The target was the VirK protein from Burkholderiaceae, or possibly one domain of it: MQKLLIALSIAMPAISGHAEPTEQLPSFTDVISAINRGATVSVIVDLTKCATAGDTTMQGSTRGGLKINTYQILADGTLYFADERATVSTFGDPRFPSNFWNPTWLSVRYNLKPNQTVSVATEIFSIPHYSRLAGNSEFTCAINQGVEFYTKRY

The starting design was a 71-residue minibinder: SNYSFEVFPKGDGVVLVVISLRADSLSEETKDEIQRLVDELARLRFKAKTKEEKRKITEEFRRKMRKVLSQ

Predicted structure:
């Protein structure tokens, strides 16, 4: 007697008449597949949900978001992307008041790895000389725990 | 959102605070208030004896900063 193994395909019924706004991409493979198909991948960031790689007193800021526009898939399969923009900064010194506001360049670099982790590295550069003012703020997050990936289903 | 910020301890009690805004500049009044908060953050962190004290000080700074930046 032949045993018929039927793979259960769970077809989620589409809700007729309206579009699903977003769908969370649950794994590295799902993100890579979406990227390779040219789908728009949106990222929501809350680094307070991540472990720091070093100094645990460094705190992430508020939630942020980006769309992955420019990316690179590295030789080991890692998805690299970045969020870079002009910002402003100032210093606090416990020994004397300061008022030293400067334009700065923020670089936040993301590496989504096949092992389902995301490394996040933040660097701050001076303008116009691009001297590094701060860096080595590194966070490690499990995928979708602090760095969440979404796409539109349609 | 319209804003975000990050705190970077740099050693010897110095902190760098970076503020990201879409296209908007901060008023001088807002910069002065932020500078007062940042100076206090540096003083309090410098006096703190434990990492937990520094974390609580930084969390309170974040709360005050969000209030300033949301106005």

The binder's second strand paired with target V88, T90 and G92, while its first helix lay against the target loop from D93 to W101. All structures and outcomes here were computed predictions, not laboratory measurements. Each mutant was made from, and compared with, the best design so far, called the template. Residues are the binder's unless assigned to the target.

K31→R altered a first-helix lysine resting on target W101. The mutation was predicted to be neutral. Arginine kept the contact, probably because both side chains can lie along an indole ring.

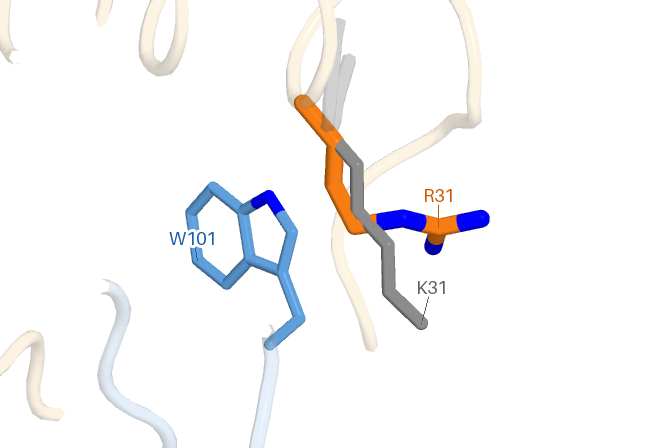
K31→R beside target W101, with the old side chain gray, the new one orange and the target blue. Dashes in these pictures mark polar contacts in a single prediction; only those that persist from model to model count as bonds in the text.

F46→H replaced a first-helix ring that packed against target P94. Computed binding barely moved. Histidine met the same proline, suggesting that a smaller, more polar ring sufficed.

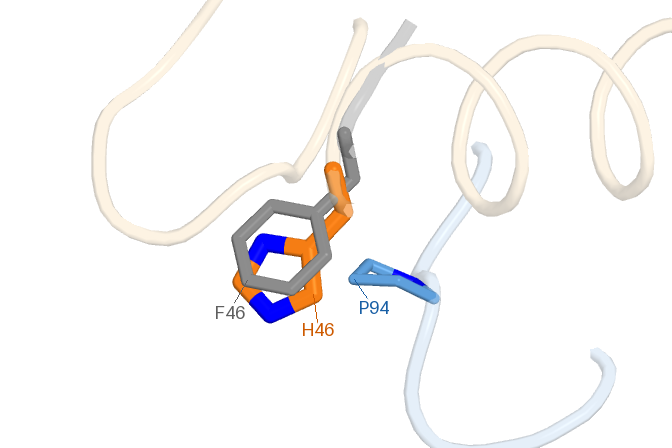
F46→H beside target P94.

L16→V shortened a second-strand residue touching target F91 and L133, and R62→K changed a second-helix residue hydrogen-bonded to target Q59 and G60. Computed binding went down. Valine touched target I124 instead, and lysine made neither hydrogen bond. Reduced hydrophobic reach or the lost bonds could have been responsible.

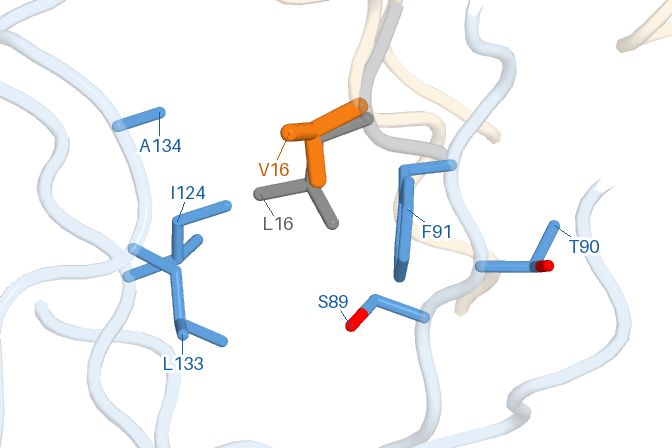
L16→V near target F91, I124 and L133.

Q35→E put a charge on the first helix, where glutamine hydrogen-bonded to target T90, F91 and W101. It was predicted to be tolerated. Glutamate kept only the bond to target W101, but D39 gained one to the target S98 backbone, perhaps compensating.

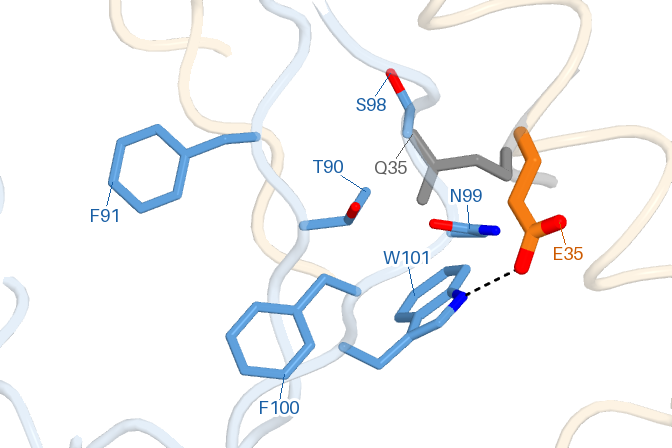
Q35→E near target T90, F91, S98 and W101.

R62→E reversed the charge of the arginine bonded to target Q59 and G60. The modelled interface scarcely changed in quality. Glutamate merely packed against target G60, so those bonds appeared dispensable, casting more suspicion on L16→V in the earlier pair.

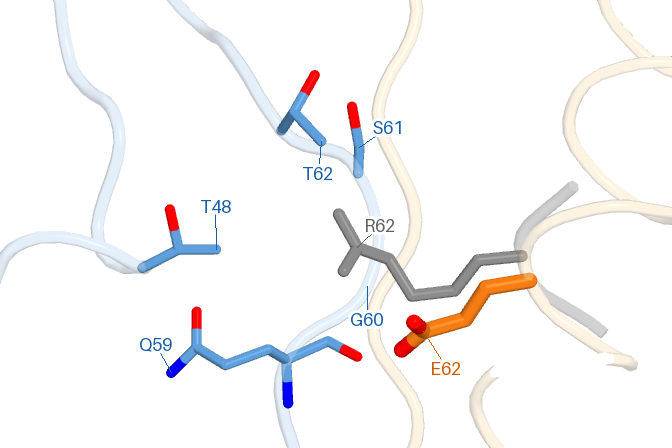
R62→E near target Q59 and G60.

D24→F changed a loop residue with no steady target contact, and F46→Y added a hydroxyl to the ring on target P94. The pair was predicted to be beneficial and became the template. F24 still made no steady contact and Y46 stayed on the proline, while D39 engaged target P97 and S98. The contacts did not reveal which mutation helped.

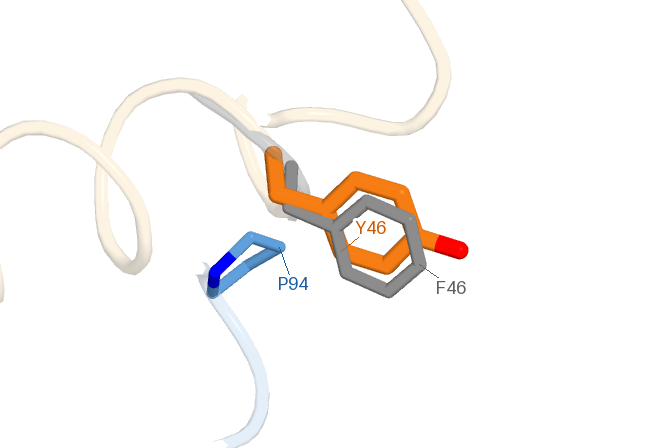
F46→Y beside target P94.

K31→I and A42→S changed first-helix residues lying against target W101 and target G92 to P94, respectively. Together they were predicted to be neutral. Isoleucine stayed on the tryptophan, and serine traded the proline contact for hydrogen bonds to the target G92 and D93 backbone, plausibly an even exchange.

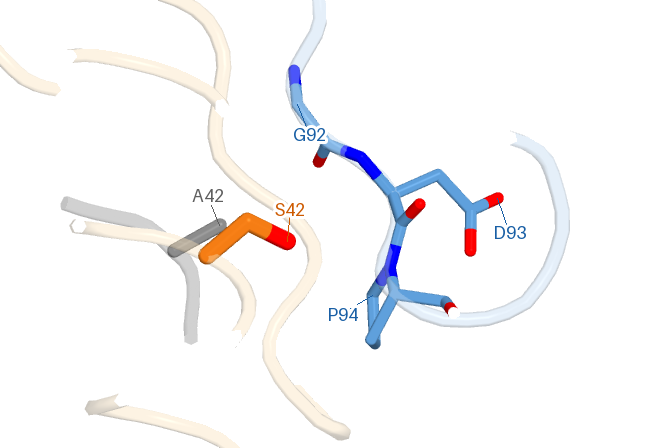
A42→S near target G92, D93 and P94.

F5→Q replaced a first-strand residue grazing target S61, and V17→Y enlarged one whose backbone paired with target T90. Computed binding stayed about level. Q5 hardly reached the target. Y17 kept the pairing and met target W101, possibly offsetting the contacts that L26, K31 and Q35 lost there.

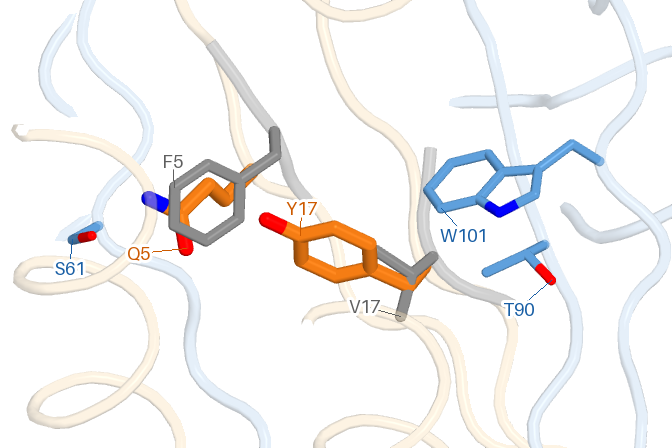
V17→Y and F5→Q with target S61, T90 and W101.

F5→H and D12→Y changed residues that only brushed target S61 and P94, respectively. The pair was predicted to be severely damaging, and no reliable binding mode emerged. Tyrosine may have disturbed the turn between the binder's strands, but neither mutation was tested alone.

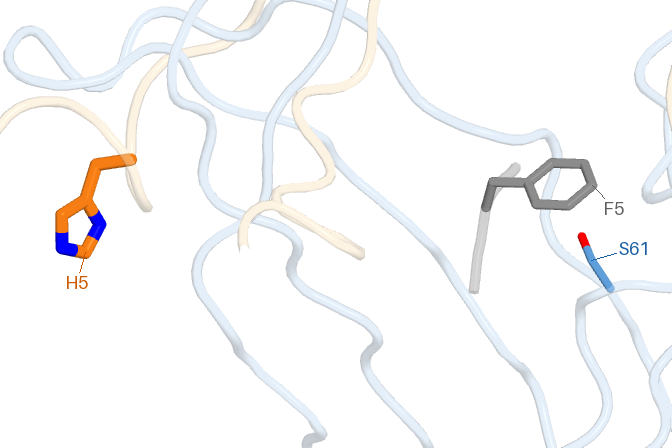
F5→H near target S61, with the mutant laid onto the template's pose.

V15→T introduced a hydroxyl at a second-strand residue that both paired with and packed against target G92. Computed binding fell sharply. The backbone bond survived, but the packing was lost, as were contacts of F8 with target T122 and V18 with target T87. Threonine resembles valine in shape, so polarity was the likely problem.

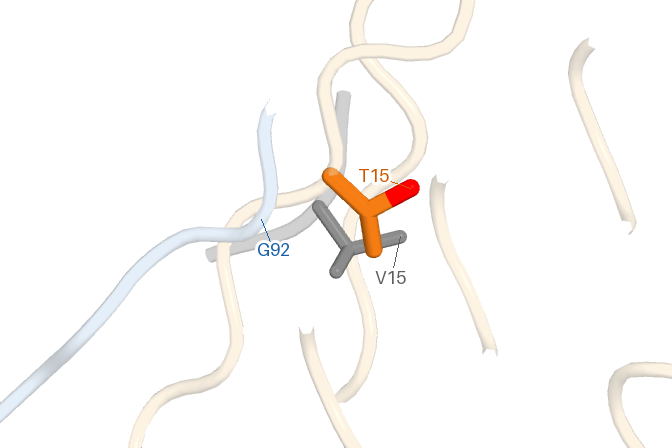
V15→T beside target G92.

G13→A added a methyl group at the start of the second strand, barely within reach of target G92 and P94, and V38→F enlarged a first-helix residue on target T90. The modelled interface deteriorated drastically, leaving no dependable pose. Phenylalanine may have crowded the paired strands, or alanine may have strained the turn.

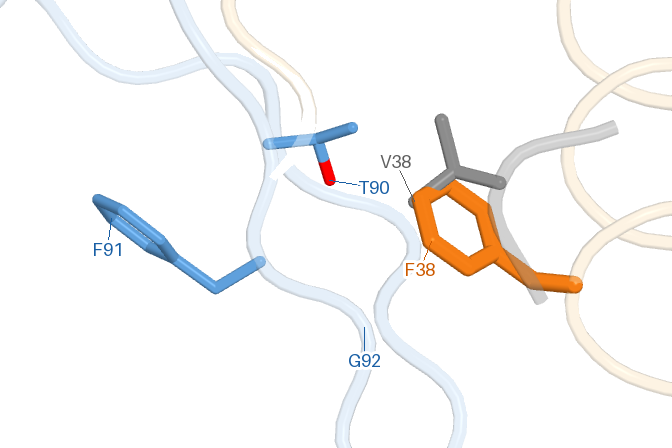
V38→F near target T90, F91 and G92.

D39→N removed the charge from a first-helix residue touching target P97 and bonded to the target S98 backbone. This was predicted to be tolerated. Asparagine kept only the proline contact, implying that the charge and bond mattered little.

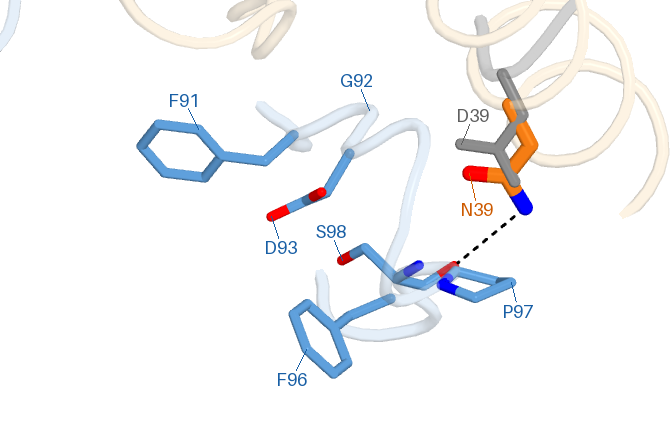
D39→N near target P97 and S98.

D39→S shortened the same aspartate beside target P97 and S98. Computed binding again held steady. Serine kept the hydrogen bond but not the proline contact, so neither seemed essential alone.

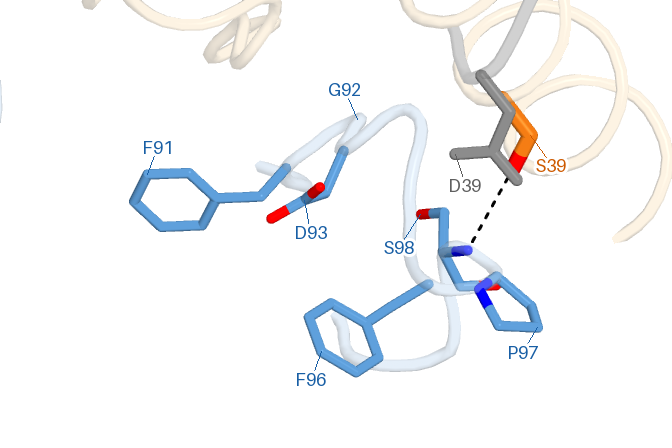
D39→S near target P97 and S98.

R43→V replaced a first-helix arginine packed against target P94. The predicted effect was negligible. Valine also reached the proline, consistent with a nonpolar contact that needed no charge.

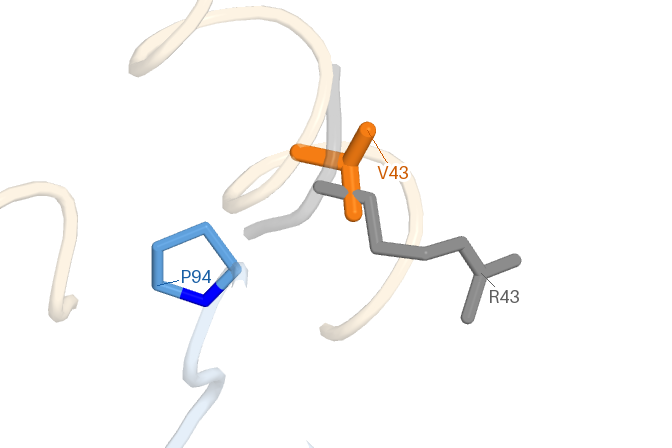
R43→V beside target P94.

I34→L and R43→K were conservative first-helix mutations at contacts with target W101 and P94, respectively. They were predicted to be neutral. Both contacts persisted, presumably because the chemistry was similar, although D39 disengaged from the target loop.

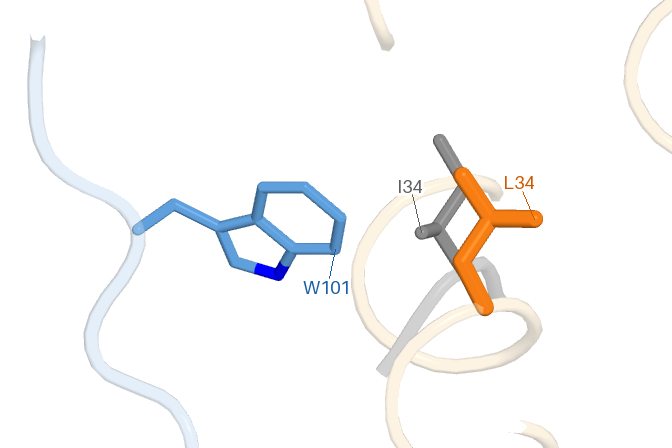
I34→L beside target W101.

K31→L changed the lysine on target W101, and V38→K put a charge where valine had met target T90. The combination was predicted to be strongly deleterious. The binder shifted, K38 bonded to target S98, and Q35 and D39 lost hydrogen bonds. Since position 31 had accepted arginine and isoleucine, the long, charged K38 was the likelier cause.

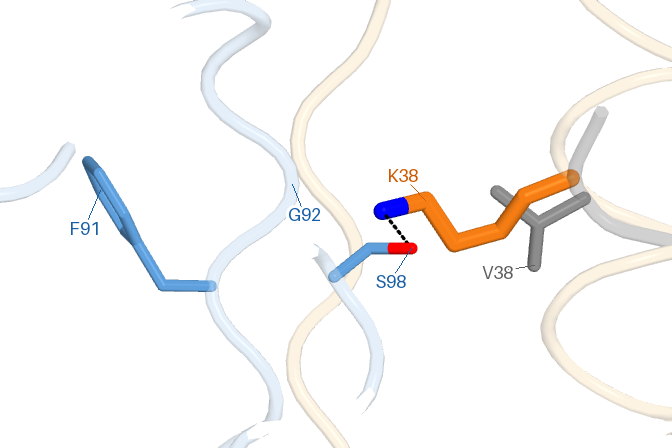
V38→K near target F91, G92 and S98, with the template laid onto the new pose.

I19→Q made a second-strand residue polar where it had paired with target V88 and packed against target W101. It was predicted to be advantageous and became the template. Glutamine hydrogen-bonded to target T62 and touched target L106. The strand slid by one residue, so that V14, L16 and V18 now paired with target G92, T90 and V88, while S4 and F5 bonded to the backbone of target R63 and T62. The gain probably came from this whole rearrangement.

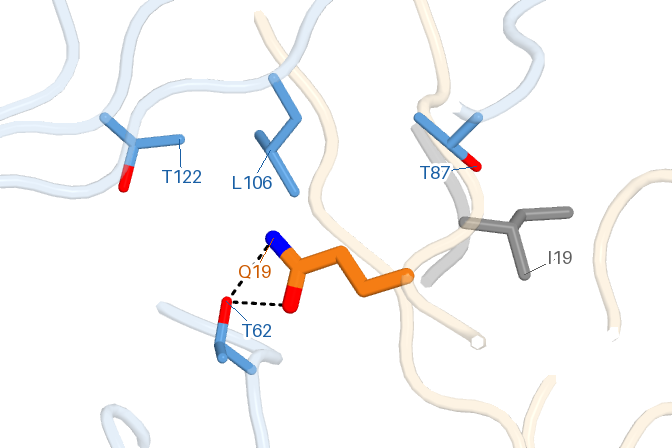
I19→Q near target T62, T87 and L106, with the previous template laid onto the new pose.

V14→G removed the side chain of the residue now paired with target G92, and F24→S replaced a ring that had come to rest on target A86, T87 and V88. Computed binding dropped steeply. S24 made no steady contact, the strand slipped back to its earlier pairing, and F5 lost its bond to target T62. Either glycine's flexibility or the missing ring could have undermined the new arrangement.

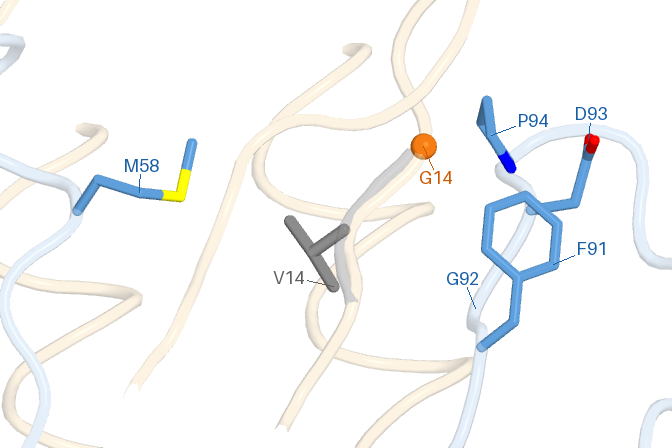
V14→G near target F91, G92 and P94.

F5→R and K10→S changed first-strand residues. F5 had packed on target S61 and paired with target T62, while K10 had lain against target F91 and L133 and bonded to the latter's backbone. The pair was predicted to be highly damaging, and no credible pose was found. The strand may have lost its anchors, though the two effects could not be separated.

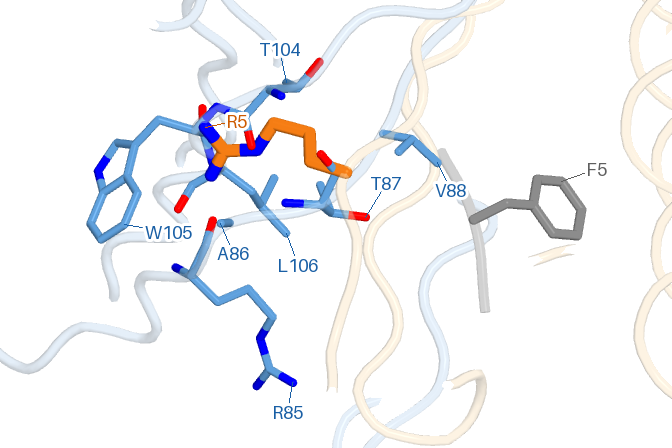
F5→R near target R85 to V88 and T104 to L106, with the mutant laid onto the template's pose.

The best design carried I19→Q, D24→F and F46→Y, and its confidently modelled interface was predicted to be far better than the starting one: SNYSFEVFPKGDGVVLVVQSLRAFSLSEETKDEIQRLVDELARLRYKAKTKEEKRKITEEFRRKMRKVLSQ

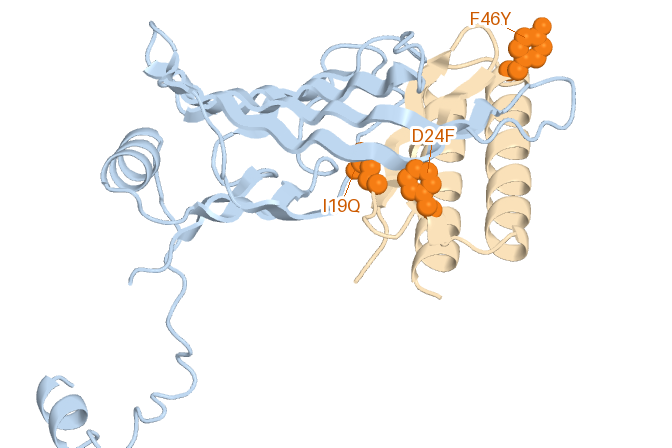
The final complex, with the target pale blue, the binder pale orange and the side chains that differ from the start as orange spheres.

Overall, the predictions favored a binder that paired a strand with target V88, T90 and G92 and also bonded to the backbone of target S61 to R63. In the best design, V14, L16 and V18 made that pairing, and nonpolar F8, V15 and V17 covered the patch around target F91, I124 and A134. Glutamine was favored over isoleucine at position 19, where it reached target T62. F24 covered target A86 to V88, K10 reached target L133, and Y46 met target P94 and R95, although their separate contributions were not established. Compact, nonpolar V38 appeared to suit target T90.

Positions 31, 35, 39, 43 and 62 accepted varied side chains, at least before the strand shifted. The predictions disfavored threonine at position 15. On the weaker evidence of paired mutations, they also argued against bulk or charge at 38, a shorter side chain at 16, changes at 12 to 14 around the turn, and replacing F5 with K10, or V14 with F24, in the same mutant.